# Antibody Fv design against an octopus RGS protein

The target was Regulator of G-protein signaling 1-like from Octopus, possibly a single domain of it.

Target sequence: MANPKSWGQSFEFLIRSEDGVKLFKQYLKSQFCDENLDFWLAVENFRDNVDDDELAKQAGIIVKTYVSKKATRAVNLKAPNRERTVKAVEANAHRNVFDDAQKEIYDFMQRDPYVRFLKSEQYANACA

Starting Fv, numbered sequentially along each chain: VH: EVQLVQSGPELKKPGASVKVSCKASGYDFTDDFINWVRQAPGQGLEWMGWIYVLISKPTYADDFKGRFVFSLDTSVSTAYLQISSLKAEDTAVYYCERVIPGVNWGQGTLVTVSS VL: DIQVTQSPSSLSASVGDRVTITCITSTDIGNYLNWYQQKPGKVPKLLISGADELQPGVPSRFSGSGSGTDFTLTISSLQPEDVATYYCLQLYSVPETFGQGTKVEIK

Co-folded model of the target and the binder:
């Protein structure tokens, strides 16, 4: 039986749970701010599952969608990290190129929407 | 400073009831869970279950469904464990534990059940 | 229910020794394993969350590793104040399950 209580004990437990991520995404969608989670998940997939010969293409998609100033679903990255990430992708889209950006977005979610999620009806219903 | 202060030791006879209190301070009691953990003398830790404070919803391990009842009085930020029809094997230290955002333990309450 | 088998049940070691305690779970629990320390006559204390995350104020000689079904708590250089019983807890699913504990003593 799933243990949604554990998702409240640490953000790591929430974001490493398939069911936890689904619920968190539903919450974020209801708040019109799920781009940070989608970016974080995209970087997980990029690091772990993208073949070496696809890295440049997939990194470009991630930058266009989430990271650049003109991204269609821009995430809450601060300007220095955004600029470093864009430049690093242009220079060499290696497997770890998004790790610093991903960490900043992880920390943002942990301190802001995660705290609000723990007070949400969605989380309370999952723990009922 | 976060504190969980439990009620004092209890000496009871078989068949009696006991109610252990766990008074919380230093955080928002309503946004959290209270775990209950048992430790019989000389034995290991045993998970009993928790109560979700926000909605007053208990969850019990199978061995603790029945005679064991978790409850709350949010007006005094206190969780309770009530044990009815006490048996000698209920002799143990009972701990309350706060879960979110950090982990804090009460000091434990020794319940002794003896003829 | 997920079974958690902790080993050894007890050990005795000298100050400065490397100590290793293991927990094995009956099913894959990812990283949903916590480690607790209970010194004699004291309440339990969380040392490590999520298999490997050292809690604030815990000495760096403590470390955790593993994922899935096999988990390890290591004390790199045993100190006299580390005399305690150590417990792992799986919190992946309900019911949550403690290991039976490992008593650590100084020779």
């Amino acid at each position: 039986m799933a243990n949604p209580k554990s998702w409240g004990q640490s953000f790591e437990f929430l974001i490493r749970s398939e069911d936890g991520v689904k619920l968190f995404k539903q919450y974020l969608k209801s708040q019109f701010c799920d781009e940070n989670l989608d970016f974080w998940l995209a970087v997980e997939n990029f690091r772990d599952n993208v073949d070496d010969d696809e890295l440049a293409k997939q990194a470009g998609i991630i930058v266009k969608t989430y990271v650049s100033k003109k991204a269609t679903r821009a995430v809450n990255l601060k300007a220095p990290n955004r600029e470093r990430t864009v430049k690093a992708v242009e220079a060499n889209a290696h497997r770890n190129v998004f790790d610093d950006a991903q960490k900043e977005i992880y920390d943002f979610m942990q301190r802001d929407p995660y705290v609000r999620f723990l007070k949400s009806e969605q989380y309370a219903n999952a723990c009922a | 400073e976060v504190q969980l202060v439990q009620s004092g030791p209890e000496l009871k006879k078989p068949g009696a009831s006991v109610k252990v209190s766990c008074k919380a301070s230093g955080y928002d009691f309503t946004d959290d869970f209270i775990n209950w953990v048992r430790q019989a003398p000389g034995q290991g830790l045993e998970w009993m279950g928790w109560i979700y404070v926000l909605i007053s919803k208990p969850t019990y391990a199978d061995d603790f469904k029945g005679r064991f009842v978790f409850s709350l009085d949010t007006s005094v930020s206190t969780a309770y464990l009530q044990i009815s029809s006490l048996k000698a094997e209920d002799t143990a230290v009972y701990y309350c534990e706060r879960v979110i955002p950090g982990v804090n333990w009460g000091q434990g309450t020794l319940v002794t059940v003896s003829s | 229910d997920i079974q958690v088998t902790q080993s050894p049940s007890s050990l005795s070691a000298s100050v400065g020794d490397r100590v290793t305690i293991t927990c094995i779970t009956s099913t894959d629990i990812g990283n949903y394993l916590n480690w607790y320390q209970q010194k004699p006559g004291k309440v339990p204390k969380l040392l490590i969350s999520g298999a490997d995350e050292l809690q604030p104020g815990v000495p760096s000689r403590f470390s955790g590793s593993g994922s899935g079904t096999d988990f390890t708590l290591t004390i790199s250089s045993l100190q006299p104040e580390d005399v305690a019983t150590y417990y792992c807890l799986q919190l992946y699913s309900v019911p949550e399950t403690f290991g039976q504990g490992t008593k650590v003593e100084i020779k």

All structures and outcomes here were computed, and none was measured.

## 1. VL Asn31Ile

VL Asn31Ile, in CDR-L1, came out ahead in the prediction. The asparagine had only brushed target Glu12 and Phe13, whereas isoleucine packed against target Phe13 and Arg16. Neighboring VL Tyr32 also gained a hydrogen bond to the backbone of target Ser17. A branched hydrocarbon probably suited the aromatic ring and the arginine's aliphatic stem better than a polar amide did. This mutant became the reference.

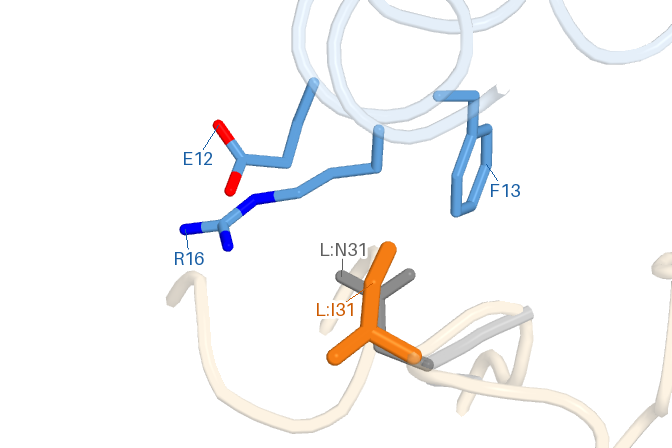
VL Asn31Ile is shown with the old side chain in gray, the new one in orange, and target Glu12, Phe13 and Arg16 in blue. Each close-up shows one of several predicted models, with close polar atoms joined by dashes; a bond that most other predictions lack is treated as absent in the text.

## 2. VH Leu54Arg

With VH Leu54Arg, in CDR-H2, the modelled interaction got stronger. Leucine had scarcely reached target Ala124. Arginine rested against it, hydrogen-bonded to the backbone of target Lys119 and formed a salt bridge with target Glu121. Its length and hydrogen-bond donors likely suited this polar stretch. Elsewhere, VL Tyr92 engaged target Met1 and VL Tyr32 met target Ala2, while VL Glu96 lost its hydrogen bond to target Asn3. The swap was carried into the reference.

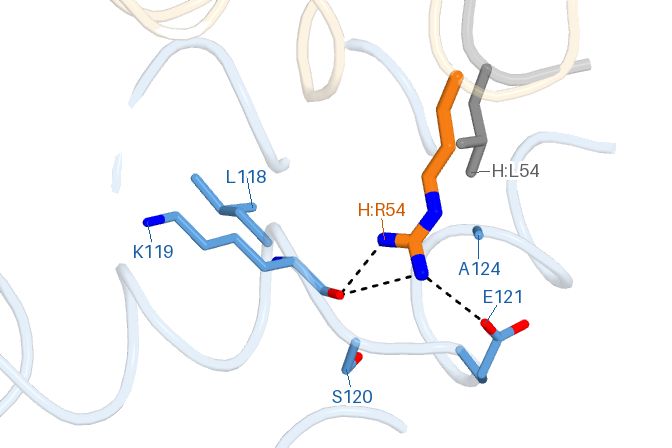
VH Leu54Arg is shown with target Leu118, Lys119, Ser120, Glu121 and Ala124.

## 3. VL Gly50Ala

VL Gly50Ala, in CDR-L2, left computed binding about level. Glycine had grazed target Phe13, and the added methyl group packed against both it and target Glu12. VL Glu53 also gained a hydrogen bond to target Ser10. The extra contacts brought no clear advantage, and the reference kept glycine.

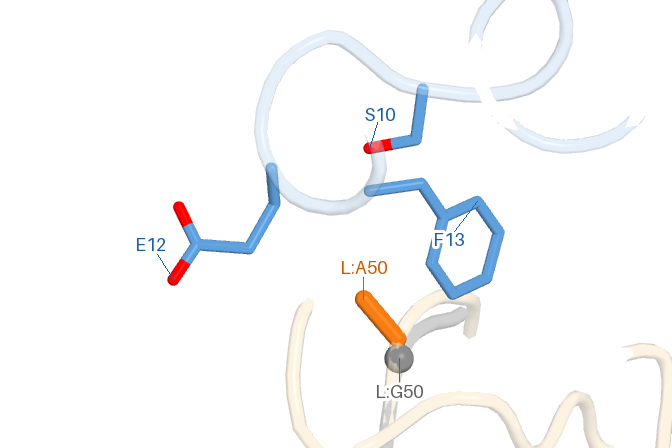
VL Gly50Ala appears beside target Ser10, Glu12 and Phe13.

## 4. VL Ser49Phe

The framework swap VL Ser49Phe was computed to be unfavorable. Serine had lightly touched target Ser10 and Phe13, while phenylalanine pressed against Ser10. Other contacts shifted in both directions, with VL Tyr32 losing its packing against target Ala2 and Ser6. The ring may have been too bulky for this spot, and it was not kept.

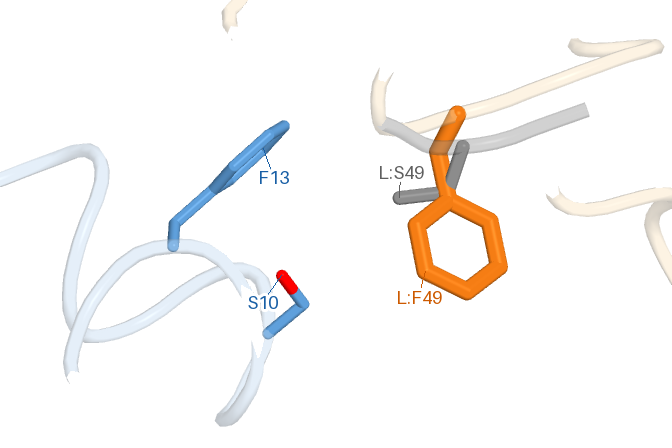
VL Ser49Phe is drawn with target Ser10 and Phe13.

## 5. VL Leu91Ala

Computed binding went down with VL Leu91Ala, in CDR-L3. Leucine had packed against target Phe13 while its backbone hydrogen-bonded to target Asn3. Alanine lost that packing, and its backbone bonded to target Ser6 instead. New contacts between VL Tyr32 and target Trp7 apparently did not make up for the lost hydrophobic contact. Leucine stayed.

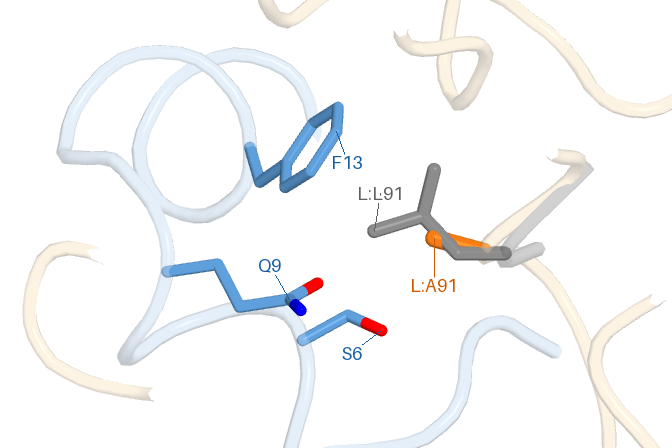
VL Leu91Ala is shown near target Ser6, Gln9 and Phe13.

## 6. VL Leu91Tyr

VL Leu91Tyr was predicted to be severely damaging. The complex could not be modelled with confidence, so there were no reliable contacts to compare with leucine's hold on target Asn3 and Phe13. Together with the alanine mutant, this suggested a space fitted to a medium-sized aliphatic side chain. The reference was unchanged.

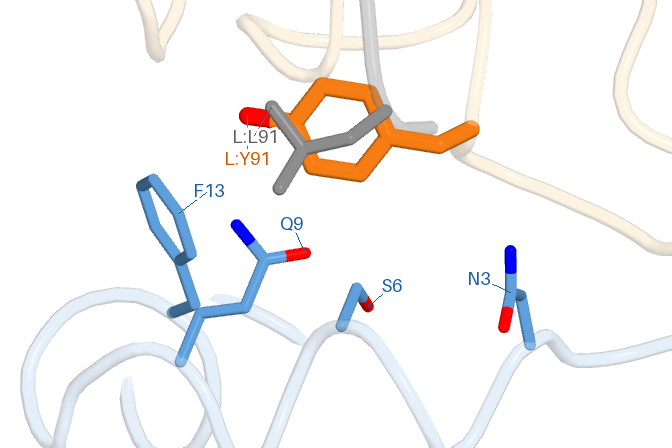
The site of VL Leu91Tyr is shown with target Asn3, Ser6, Gln9 and Phe13.

## 7. VH Lys57Arg

VH Lys57Arg, in CDR-H2, was predicted to be tolerated, without benefit. Lysine had packed against target Ala128 and hydrogen-bonded to its backbone, whereas arginine hardly reached it. That bond at the end of the target chain therefore seemed to matter little. The reference retained lysine.

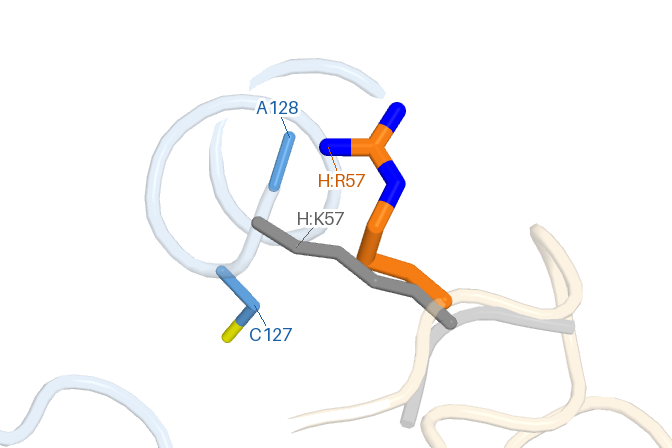
VH Lys57Arg appears with target Cys127 and Ala128.

## 8. VL Ser49Tyr

VL Ser49Tyr came out behind in the prediction. Like phenylalanine, tyrosine replaced serine's glancing contacts with packing against target Ser10. Adding a hydroxyl did not rescue the ring, which pointed to size as the likely problem at this framework position. Serine remained.

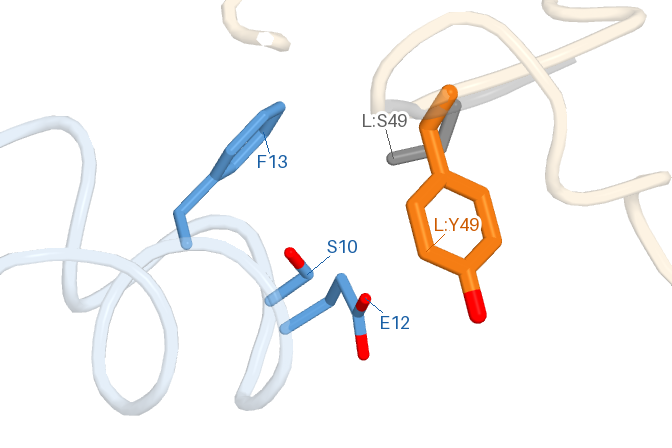
VL Ser49Tyr is drawn beside target Ser10, Glu12 and Phe13.

## 9. VL Asn34Ser

The modelled interaction held steady with VL Asn34Ser, in CDR-L1. Asparagine had skimmed target Gln9 and Phe13, and serine kept only a faint contact with Phe13. Neither small polar residue appeared to contribute much, and the swap was set aside.

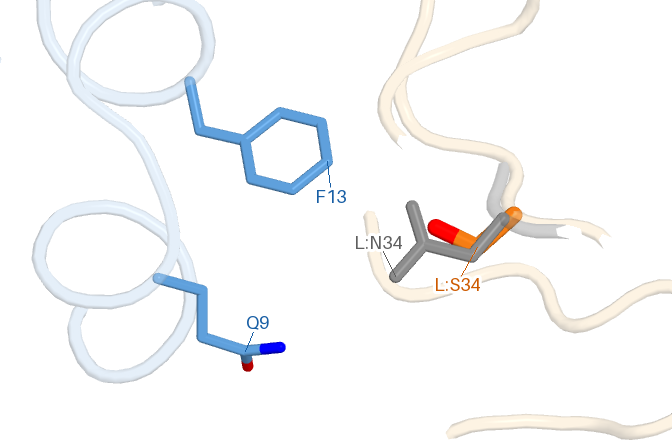
VL Asn34Ser is shown with target Gln9 and Phe13.

## 10. VH Tyr52Phe

VH Tyr52Phe, in CDR-H2, came out roughly even in the prediction. Both rings lay against target Ala124 and Cys127, suggesting that the hydroxyl was dispensable. Nearby, VH Arg54 lost its salt bridge to target Glu121 but gained a hydrogen bond to the backbone of target Leu118. The reference kept tyrosine.

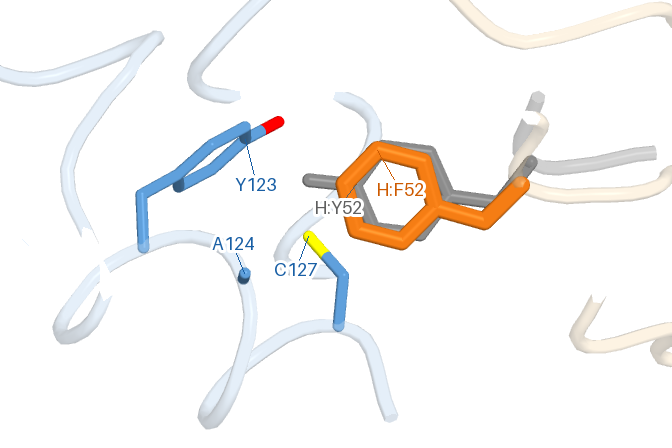
VH Tyr52Phe appears alongside target Tyr123, Ala124 and Cys127.

## 11. VL Glu53Gln

VL Glu53Gln, in CDR-L2, was computed to be neutral. Glutamate had made no consistent contact with the target, and glutamine only grazed target Glu12. Charge seemed unimportant at this peripheral position, and the swap was not adopted.

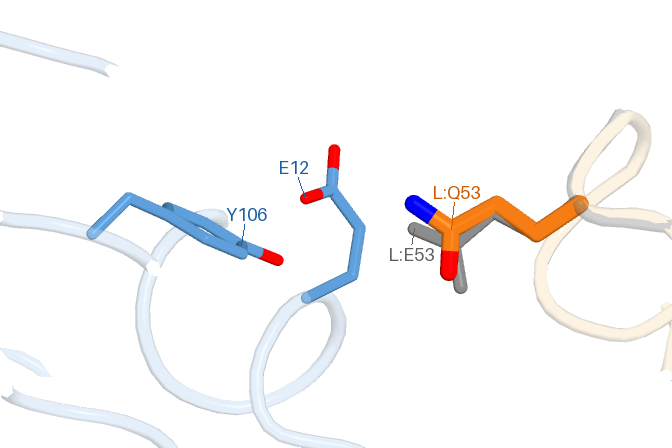
VL Glu53Gln is drawn with target Glu12 and Tyr106.

## 12. VH Ile100Asn

Computed binding hardly moved with VH Ile100Asn, in CDR-H3. Asparagine sat against target Gly8 just as isoleucine had. Since glycine offers only backbone, a side chain of similar size may have served regardless of polarity. Isoleucine stayed in the reference.

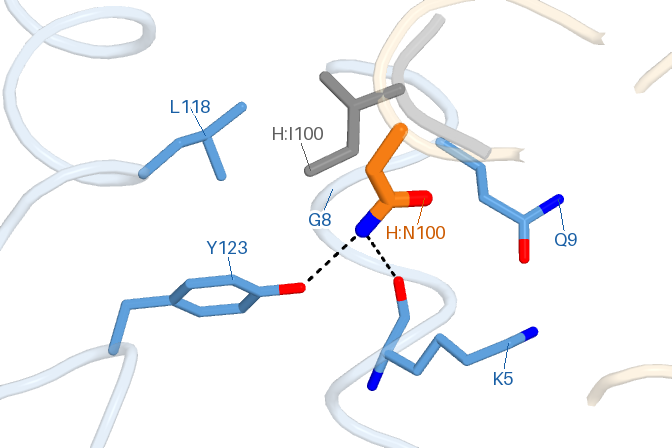
VH Ile100Asn is shown among target Lys5, Gly8, Gln9, Leu118 and Tyr123.

## 13. VL Ser93Asp

VL Ser93Asp, in CDR-L3, made little difference to predicted binding. Serine had brushed target Asn3, and aspartate touched target Met1 and Asn3 just as lightly. The new charge formed no salt bridge, and the reference stood.

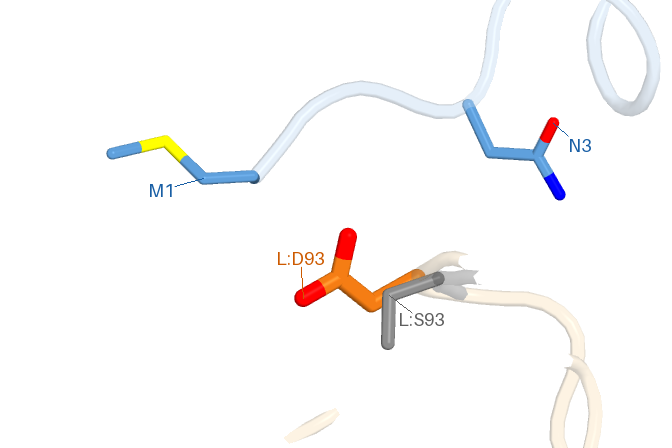
VL Ser93Asp appears near target Met1 and Asn3.

## 14. VH Arg54Asp

The modelled interaction got weaker with VH Arg54Asp. The hydrogen bond to the backbone of target Lys119 and the salt bridge to target Glu121 disappeared, leaving only a faint contact with target Ala124. Like the original leucine, aspartate lacked arginine's reach and side-chain donors, and its charge may also have been repelled by target Glu121. Arginine was retained.

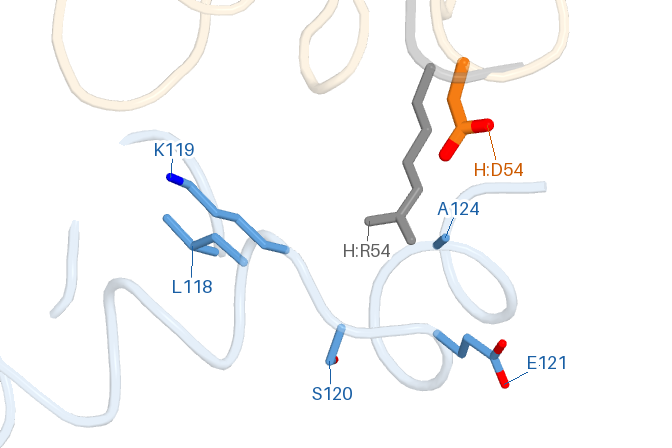
VH Arg54Asp is drawn with target Leu118, Lys119, Ser120, Glu121 and Ala124.

## 15. VL Tyr32His

VL Tyr32His, in CDR-L1, was predicted to be advantageous. Tyrosine had packed against target Ala2, Ser6 and Phe13 and hydrogen-bonded to the Phe13 backbone. Histidine kept that bond but settled against target Phe13, Arg16 and Ser17. The smaller ring may have fitted better on the patch shared with VL Ile31.

Elsewhere, the backbone of VL Leu91 gained a hydrogen bond to target Ser6, and VH Trp50 reached target Asn3. VH Lys57 lost its hydrogen bond to target Ala128, and VH Arg54 traded its contacts with target Glu121 and Ala124 for packing against target Lys119. Arginine's value therefore probably lay more in backbone hydrogen bonding than in the salt bridge. This mutant became the reference.

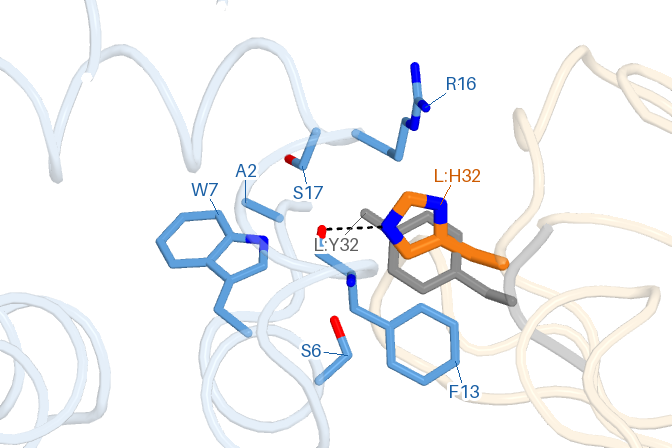
VL Tyr32His is shown with target Ala2, Ser6, Trp7, Phe13, Arg16 and Ser17.

## What the target wants from a binder

The best design combined VL Asn31Ile + VH Leu54Arg + VL Tyr32His. It came out far ahead of the start in the prediction, with a confidently modelled interface.

Final Fv: VH: EVQLVQSGPELKKPGASVKVSCKASGYDFTDDFINWVRQAPGQGLEWMGWIYVRISKPTYADDFKGRFVFSLDTSVSTAYLQISSLKAEDTAVYYCERVIPGVNWGQGTLVTVSS VL: DIQVTQSPSSLSASVGDRVTITCITSTDIGIHLNWYQQKPGKVPKLLISGADELQPGVPSRFSGSGSGTDFTLTISSLQPEDVATYYCLQLYSVPETFGQGTKVEIK

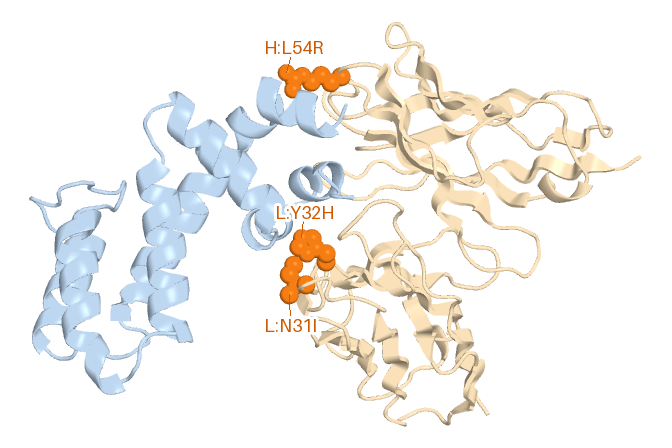
The final complex is shown with the target in pale blue, the binder in pale orange, and VL Ile31, VL His32 and VH Arg54 as orange spheres.

The predictions favored surrounding the target's helical Phe13 with a branched hydrophobic residue at VL 31, histidine rather than tyrosine at VL 32, and leucine at VL 91. At VH 54 they favored a long, positively charged hydrogen-bond donor, with arginine ultimately bonding to the backbone of target Leu118, Lys119 and Ser120.

Other contacts persisted without being tested by a swap. VH Phe33 and VH Trp50 packed against target Lys5, which also formed a salt bridge with VL Glu96, and the backbone of VL Val94 bonded to that of target Met1. At VH 52, either tested ring served against target Ala124 and Cys127, while the swaps at VH 57 and 100 and VL 34, 50, 53 and 93 were computed to be neutral.

The predictions argued against aromatic bulk at VL 49, an acidic residue at VH 54, and either alanine or, above all, tyrosine at VL 91.